A helical tyrosine, enclosed by the framework and loops of a nanobody, marks the modelled binding site on the target, a SWIM-type domain-containing protein. Every statement about binding here comes from a computed assessment of a predicted structure, and nothing is measured.

Target sequence: MQGSNEQLKRICDKIRRDKGLGRGTTAKLSALFGDRATRALEAVRRRKVKKYVYQPSGRERWVVVGRSREYMVLPDAEYCTCEDFYFQVVNGVVPHCYHILAQKIAEALKGYDLIREDDSMYEFLSKEW

Starting nanobody (VHH, 125 residues): QVQLVESGGGSVQAGGSLRLSCAASGSTSNILLLGWFRQAPGKEREGVAALNLLSGTIYYANSVKGRFTVSLDNAKNTVYLQMNSLKPEDTALYYCAAYSLVTTSSGRRVTKTYWGQGTQVTVSA

The predicted pose of the binder on its target:
Amino acid sequence: MQGSNEQLKRICDKIRRDKGLGRGTTAKLSALFGDRATRALEAVRRRKVKKYVYQPSGRERWVVVGRSREYMVLPDAEYCTCEDFYFQVVNGVVPHCYHILAQKIAEALKGYDLIREDDSMYEFLSKEW
Amino acid sequence: QVQLVESGGGSVQAGGSLRLSCAASGSTSNILLLGWFRQAPGKEREGVAALNLLSGTIYYANSVKGRFTVSLDNAKNTVYLQMNSLKPEDTALYYCAAYSLVTTSSGRRVTKTYWGQGTQVTVSA
């Protein structure tokens, strides 16, 4: 499990260098993360990953849009507000939920929608992040 | 450094109620999730219920929905698990867990899960 985090970092670095997803890179993601990689890649392809930038503070928030709701991702903390995160990731069963994978892949590909908002729209959730 | 102290475990007959407490101390301002897991003999540890401190969302395992309730006392940094309509299948060692952001000596921020020692819940038929 810990080794998969290092490999994910290397995969994302390669995506940044190549500015794209090669067949070999997609295969590595699927081998490491199984169905969660498939779901993450689909989410990125369908533009489900959003980056909010709040002005004038410059604060950022990452969101992955799911079927019925939106999920916040804190990439530096490798954290997600989804149930899979709590029940599987915190419990050490899997290294990441698909939302975290999607955010990391989208960030590396620049495959996300950038949304600018006023600071007055920034929610109550994070104080000193 | 986060320390977690569980209390409130014990024995009860089926249909009864218990309230578990988990007091968090230390570097609690960086806790992102605080909640409960359980492990019955011969079974793998499973998530029960938790509070997401960033979103306010509460997670429940399907097996406990409608019977268990999570609540938080912010002033005491204490999360509670109210367990009603208890069944023999709820018998387990209940662990408090905190998922926290910590800063290493190099200034890097990483995540860590802290676990309590557990409190036993036994539900007799």
């Amino acid at each position: 499990m810990q080794g998969s985090n290092e490999q994910l970092k290397r995969i994302c670095d390669k995506i940044r260098r190549d500015k794209g997803l090669g067949r070999g890179t997609t295969a590595k993601l699927s081998a490491l993360f199984g169905d969660r990689a498939t779901r993450a890649l689909e989410a990125v392809r369908r533009r489900k990953v959003k980056k909010y930038v709040y002005q004038p503070s410059g604060r950022e928030r990452w969101v992955v849009v799911g079927r019925s709701r939106e999920y916040m991702v804190l990439p530096d903390a490798e954290y997600c507000t989804c149930e899979d995160f709590y029940f599987q990731v915190v419990n050490g069963v899997v290294p990441h939920c698909y939302h975290i994978l999607a955010q990391k892949i989208a960030e590396a590909l620049k495959g996300y929608d950038l949304i600018r908002e006023d600071d007055s729209m920034y929610e109550f959730l994070s104080k000193e992040w | 450094q986060v320390q977690l102290v569980e209390s409130g475990g014990g024995s009860v007959q089926a249909g009864g109620s218990l309230r578990l407490s988990c007091a968090a101390s230390g570097s609690t301002s960086n806790i992102l999730l605080l909640g409960w897991f359980r492990q019955a003999p011969g079974k793998e540890r499973e998530g029960v219920a938790a509070l997401n401190l960033l979103s306010g969302t509460i997670y429940y395992a399907n097996s406990v929905k409608g019977r268990f309730t999570v609540s938080l006392d912010n002033a005491k940094n204490t999360v509670y698990l109210q367990m009603n309509s208890l069944k023999p299948e709820d018998t387990a060692l209940y662990y408090c867990a905190a998922y926290s952001l910590v800063t290493t000596s190099s200034g890097r921020r990483v995540t860590k899960t802290y676990w309590g020692q557990g409190t036993q819940v036994t539900v007799s038929a």

Residues are numbered sequentially along each chain, without an antibody scheme. In the starting design, that tyrosine, target Tyr86, lies against binder Leu33, Phe37, Ala50 and Tyr59. A second target tyrosine, Tyr79, sits on a strand and meets all three of the binder's complementarity-determining regions (CDRs). Each variant is made from and compared with the working design, the best sequence up to that point.

## Variant 1: S55Y

S55Y in CDR2 leaves predicted binding essentially unchanged. The serine only grazes target Thr81 and Leu125, whereas the tyrosine rests against Met72, Thr81 and Phe124. The added contact brings no evident benefit, and the mutation is not kept.

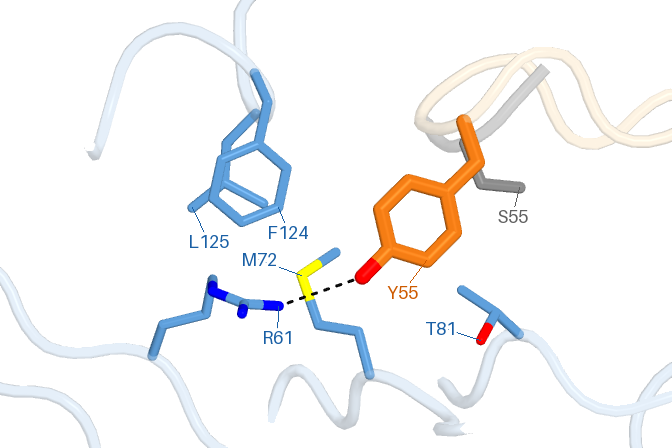
S55Y is shown with the old side chain in gray, the new one in orange and target residues, including Met72, Thr81 and Phe124, in blue. Dashes in these pictures mark polar contacts in a single prediction; the description keeps to bonds found in a majority of the models.

## Variant 2: L33E

With L33E in CDR1, predicted binding is about the same. Glutamate keeps the leucine's contacts with target Tyr79 and Tyr86, loses Phe85 and adds a hydrogen bond to Tyr79. Elsewhere, new backbone hydrogen bonds accompany lost packing on target Tyr86 and Phe87, so gains and losses may cancel. Leu33 stays in the working design.

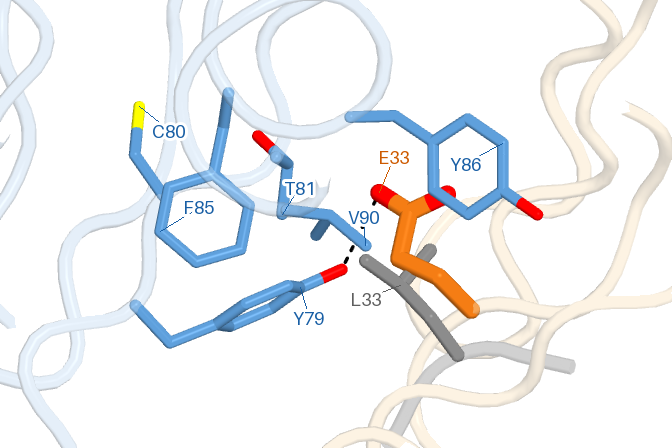
L33E is shown with target Tyr79, Phe85 and Tyr86.

## Variant 3: A50Y

A50Y in CDR2 is predicted to impair binding severely. The alanine's methyl group sits directly against target Tyr86, and with tyrosine in its place the model finds no reliable binding arrangement. There is probably too little room for another ring. The binder keeps Ala50.

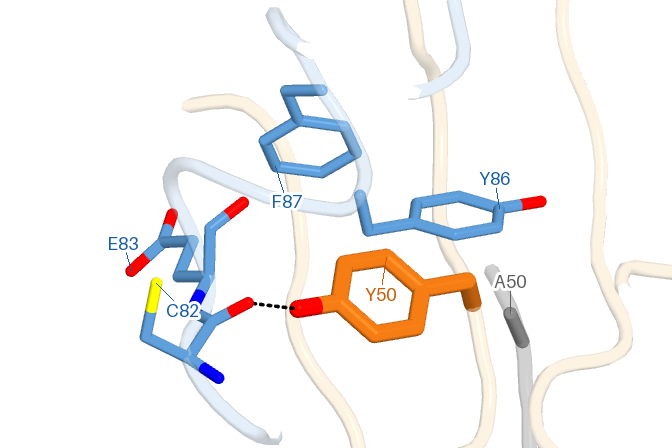
A50Y is shown with target Cys82, Glu83, Tyr86 and Phe87.

## Variant 4: N30G

N30G in CDR1 improves predicted binding and is carried forward. Neither residue makes lasting contact with the target. Binder Leu32 loses its backbone hydrogen bond to target Tyr79, and binder Tyr59 its contact with target Cys82, so the contacts do not explain the gain. Glycine may allow a more favorable loop conformation.

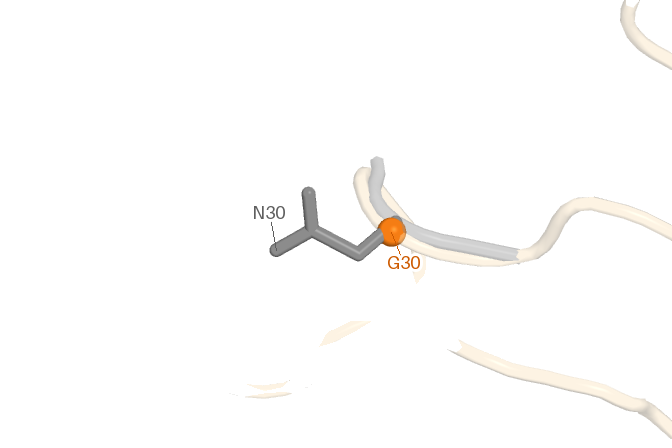
N30G is shown with no target residue near enough to draw.

## Variant 5: L32F/Y99H

L32F/Y99H is far less likely to bind, by the model, and is discarded. In the working design, CDR1 Leu32 lies against target Tyr79. CDR3 Tyr99 hydrogen-bonds to the backbone of target Ala77 and Glu78 while contacting Tyr79, Phe85 and Val90. The variant cannot be placed on the target with confidence, and this comparison does not separate the two mutations.

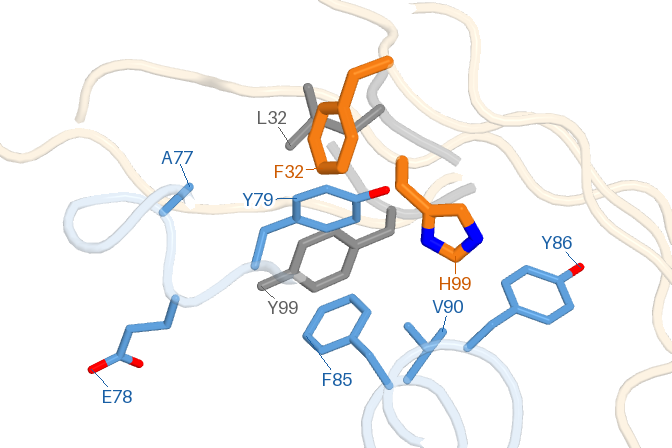
L32F/Y99H is shown with target Ala77, Glu78, Tyr79 and Phe85.

## Variant 6: S55D/K112Y

S55D/K112Y is predicted to improve binding, and both mutations enter the working design. CDR2 Ser55 has no persistent contact at this stage, while aspartate brushes target Arg69 and Thr81. CDR3 position 112 has no stable target partner before or after. The two contacts lost with N30G return. A negative charge near Arg69 could help, but neither mutation can be credited individually.

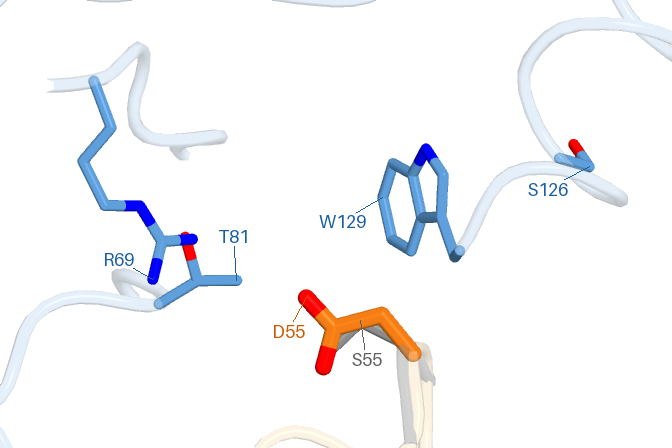
S55D is shown with target Arg69, Thr81, Ser126 and Trp129.

## Variant 7: L54I/Y99R

Predicted binding is greatly reduced by L54I/Y99R, which is not adopted. The nanobody shifts on the target, and CDR2 position 54 exchanges target Leu74 and Tyr79 for Trp129. Binder Arg99 abandons the tyrosine's partners, forming a salt bridge with target Glu117 and contacting Leu125. Binder Leu101 and Thr111 also leave target Ala77. The new salt bridge apparently cannot make up for the original contacts.

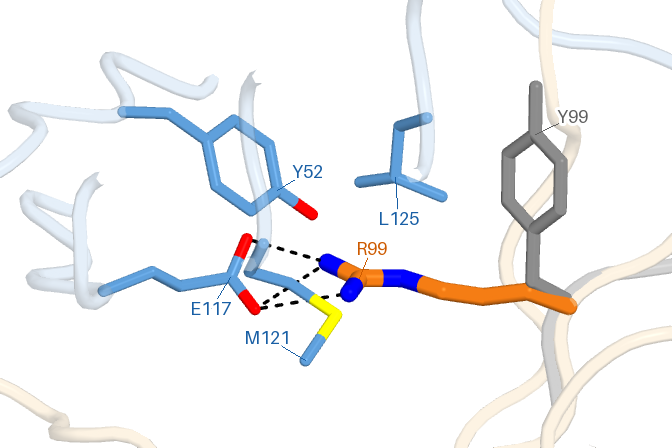
Y99R is shown near target Glu117, Met121 and Leu125, with the old binder overlaid on the new pose.

## Variant 8: G35Y/Y59L

G35Y/Y59L strongly reduces predicted binding and is set aside. CDR1 Gly35 scarcely reaches target Tyr86, whereas tyrosine bonds to that residue's backbone and contacts Tyr86, Phe87 and Val90. In CDR2, Leu59 retains target Tyr86 and Phe87 but loses Cys82, Glu83 and the hydrogen bond to the Thr81 backbone. The nanobody moves, and its Leu32 separates from target Tyr79. Either added bulk at 35 or lost contacts at 59 could be responsible.

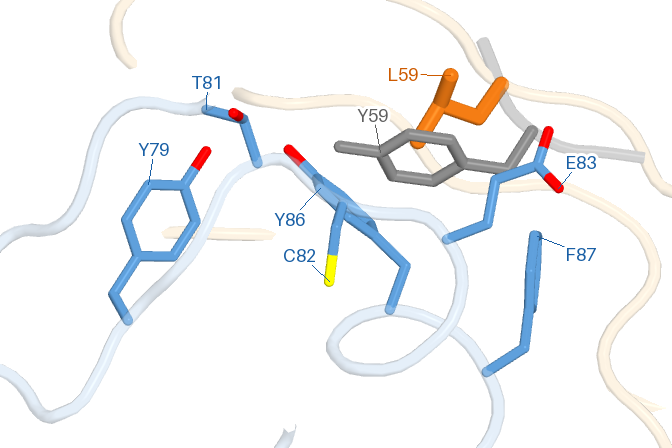
Y59L is shown with target Thr81, Glu83, Tyr86 and Phe87.

## Variant 9: L32F

L32F alone is predicted to impair binding greatly, so the binder keeps Leu32. Phenylalanine still meets target Tyr79 and also reaches Leu74, Ala77 and Trp129, but the backbone hydrogen bond to Tyr79 disappears. N30G loses the same bond without penalty, so poor accommodation of the larger ring is a likelier cause. L32F could by itself account for variant 5, leaving the effect of Y99H unresolved.

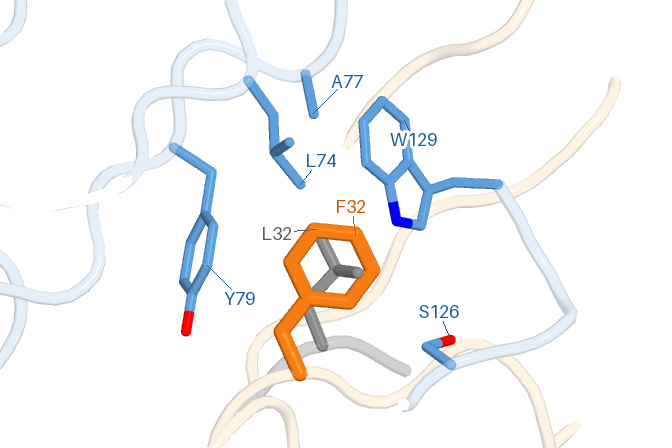
L32F is shown with target Leu74, Ala77, Tyr79 and Trp129.

## Variant 10: D55S/Y99R

By the model, D55S/Y99R is much less likely to bind, and the working design stands. No dependable complex emerges. Binder Asp55 has only glancing contacts to lose, whereas Tyr99 supplies both hydrogen bonds and aromatic packing. Together with variant 7, this points toward the arginine, although it is not tested alone in either case.

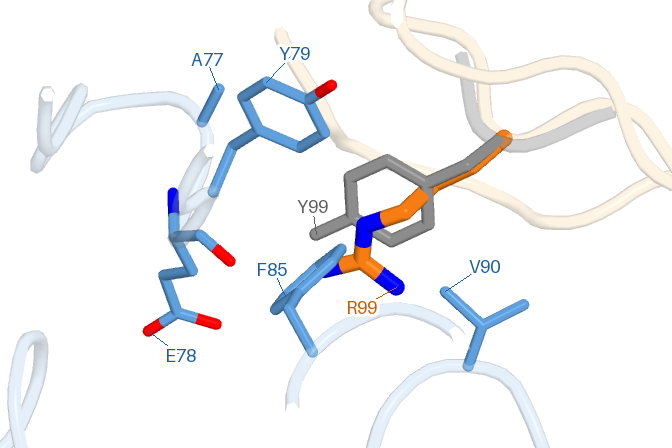
Y99R is shown near target Ala77, Glu78, Tyr79 and Phe85, with the variant overlaid on the earlier design's pose.

## Variant 11: Y59W/Y99L

Y59W/Y99L reduces predicted binding and is not retained. Binder Trp59 covers much the same surface as tyrosine but makes no hydrogen bond to the target Thr81 backbone. Binder Leu99 keeps target Tyr79 and Phe85 while losing Val90 and the bonds to Ala77 and Glu78. Binder Leu32 and Leu54 lose interactions too. Hydrophobic packing alone seems insufficient at one or both mutated positions.

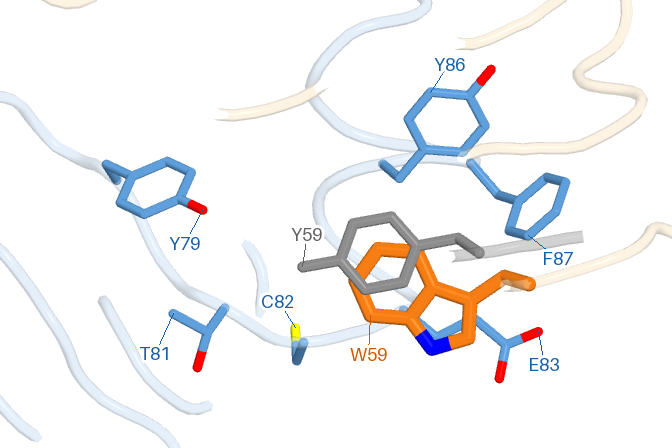
Y59W is shown with target Thr81, Cys82, Glu83, Tyr86 and Phe87.

## Variant 12: L33I/L101I

Predicted binding is effectively unchanged with L33I/L101I. CDR1 position 33 still contacts target Tyr79, Phe85 and Tyr86, and CDR3 position 101 still contacts target Ala77. Both sites appear to tolerate different branching in a side chain of equal size. The leucines remain in the working design.

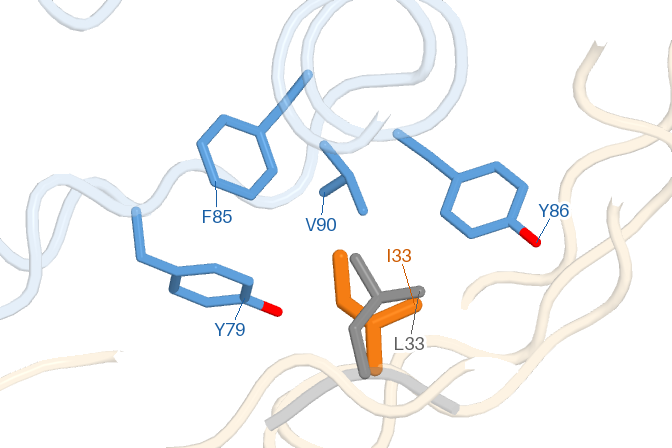
L33I is shown with target Tyr79, Phe85, Tyr86 and Val90.

## Variant 13: G56D

G56D in CDR2 makes no appreciable difference to predicted binding and is not kept. Neither glycine nor aspartate engages the target consistently, which may explain why the added charge matters so little.

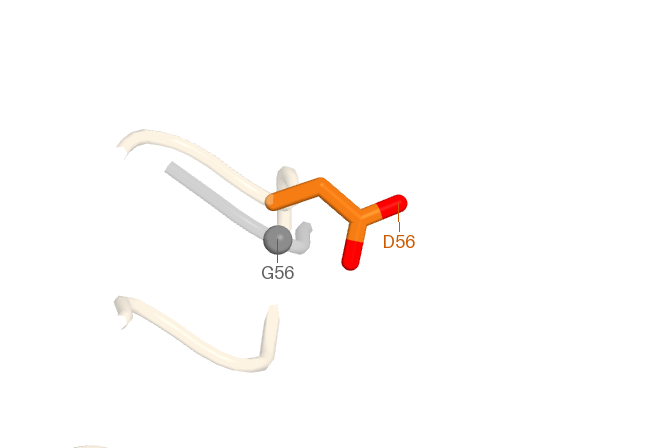
G56D is shown without target residues, as none lies close enough.

## Variant 14: N52I/T111I

N52I/T111I is more likely to bind, by the model, and becomes the working design. In CDR2, Ile52 stays against target Thr81 but gives up the asparagine's hydrogen bond to Tyr79. In CDR3, Ile111 extends the threonine's contact with target Ala77 to include Glu78. Binder Tyr59 gains a bond to the target Glu83 backbone but leaves Tyr86, and binder Leu54 leaves target Leu74 and Tyr79. Broader packing at 111 may outweigh the losses, but the two mutations' effects are not separated.

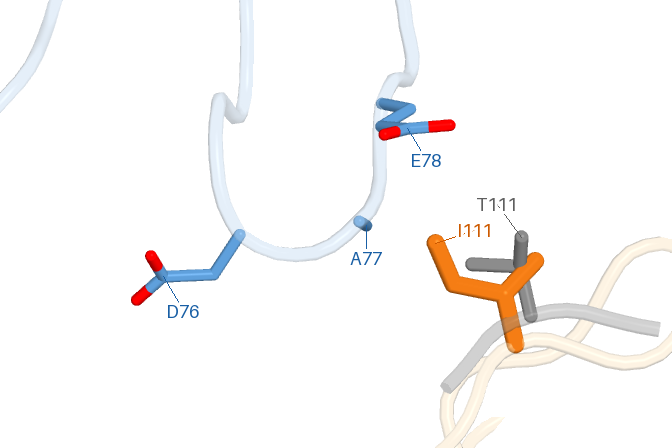
T111I is shown with target Asp76, Ala77 and Glu78.

## Variant 15: I52S

With I52S, predicted binding is improved, and the serine is carried forward. It trades the isoleucine's packing on target Thr81 for a hydrogen bond to Tyr79. Binder Leu54 regains target Leu74 and Tyr79, and binder Asp55 settles against target Thr81, although binder Tyr59 loses its contact with target Cys82 and its bond to Glu83. A small polar side chain may let CDR2 sit closer while also pairing with the tyrosine.

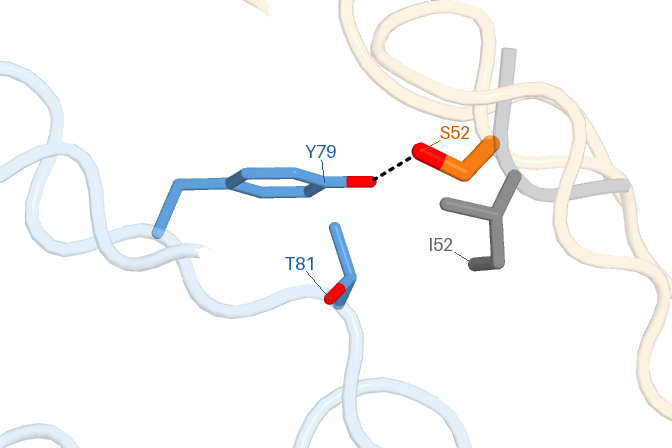
I52S is shown with target Tyr79 and Thr81.

## Variant 16: Y99A

Y99A sharply reduces predicted binding, and the binder keeps Tyr99. Alanine removes the ring that rests on target Tyr79 and Phe85, along with the hydroxyl that bonds to the Ala77 and Glu78 backbone. The model no longer settles on a reliable complex. This single mutation isolates the side chain's importance, without distinguishing ring from hydroxyl.

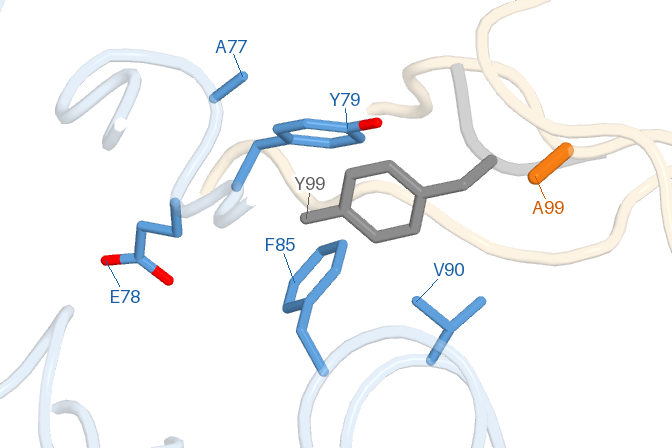
Y99A is shown with target Ala77, Glu78, Tyr79, Phe85 and Val90.

## Final design

The best design overall is variant 15, which carries N30G/N52S/S55D/T111I/K112Y relative to the start. Its predicted binding is greatly improved, and its interface is modelled with confidence.

Final sequence: QVQLVESGGGSVQAGGSLRLSCAASGSTSGILLLGWFRQAPGKEREGVAALSLLDGTIYYANSVKGRFTVSLDNAKNTVYLQMNSLKPEDTALYYCAAYSLVTTSSGRRVIYTYWGQGTQVTVSA

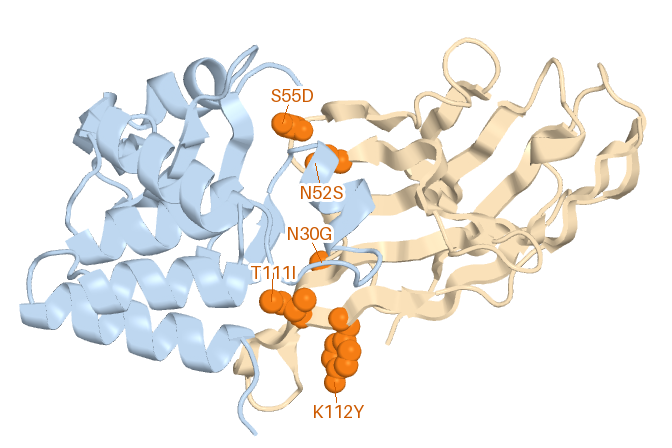
The final complex is shown with the target in pale blue, the binder in pale orange and side chains that differ from the start as orange spheres.

## What the predictions favor

The predictions favor a binder that fits closely around target Tyr79 and Tyr86 and hydrogen-bonds to the nearby backbone. The clearest preference is for tyrosine at binder position 99, which provides packing and hydrogen bonding together. Binder Tyr59 plays a similar part near target Thr81, though its replacements are tested only in pairs. Framework Phe37 and Arg45 engage the target loop at Val90 and Asn91, and CDR3 Arg109 forms a salt bridge with target Asp76, but none of these is varied.

Elsewhere on the binder, the model prefers leucine to phenylalanine at 32, a small residue at 50, serine to isoleucine at 52, and glycine at 30. Asp55, Ile111 and Tyr112 are supported only as members of pairs, while positions 33, 56 and 101 tolerate the substitutions tried. The predictions argue against replacing Tyr99 and against aromatic bulk at 32, 50 and possibly 35, even where a larger side chain touches more of the target.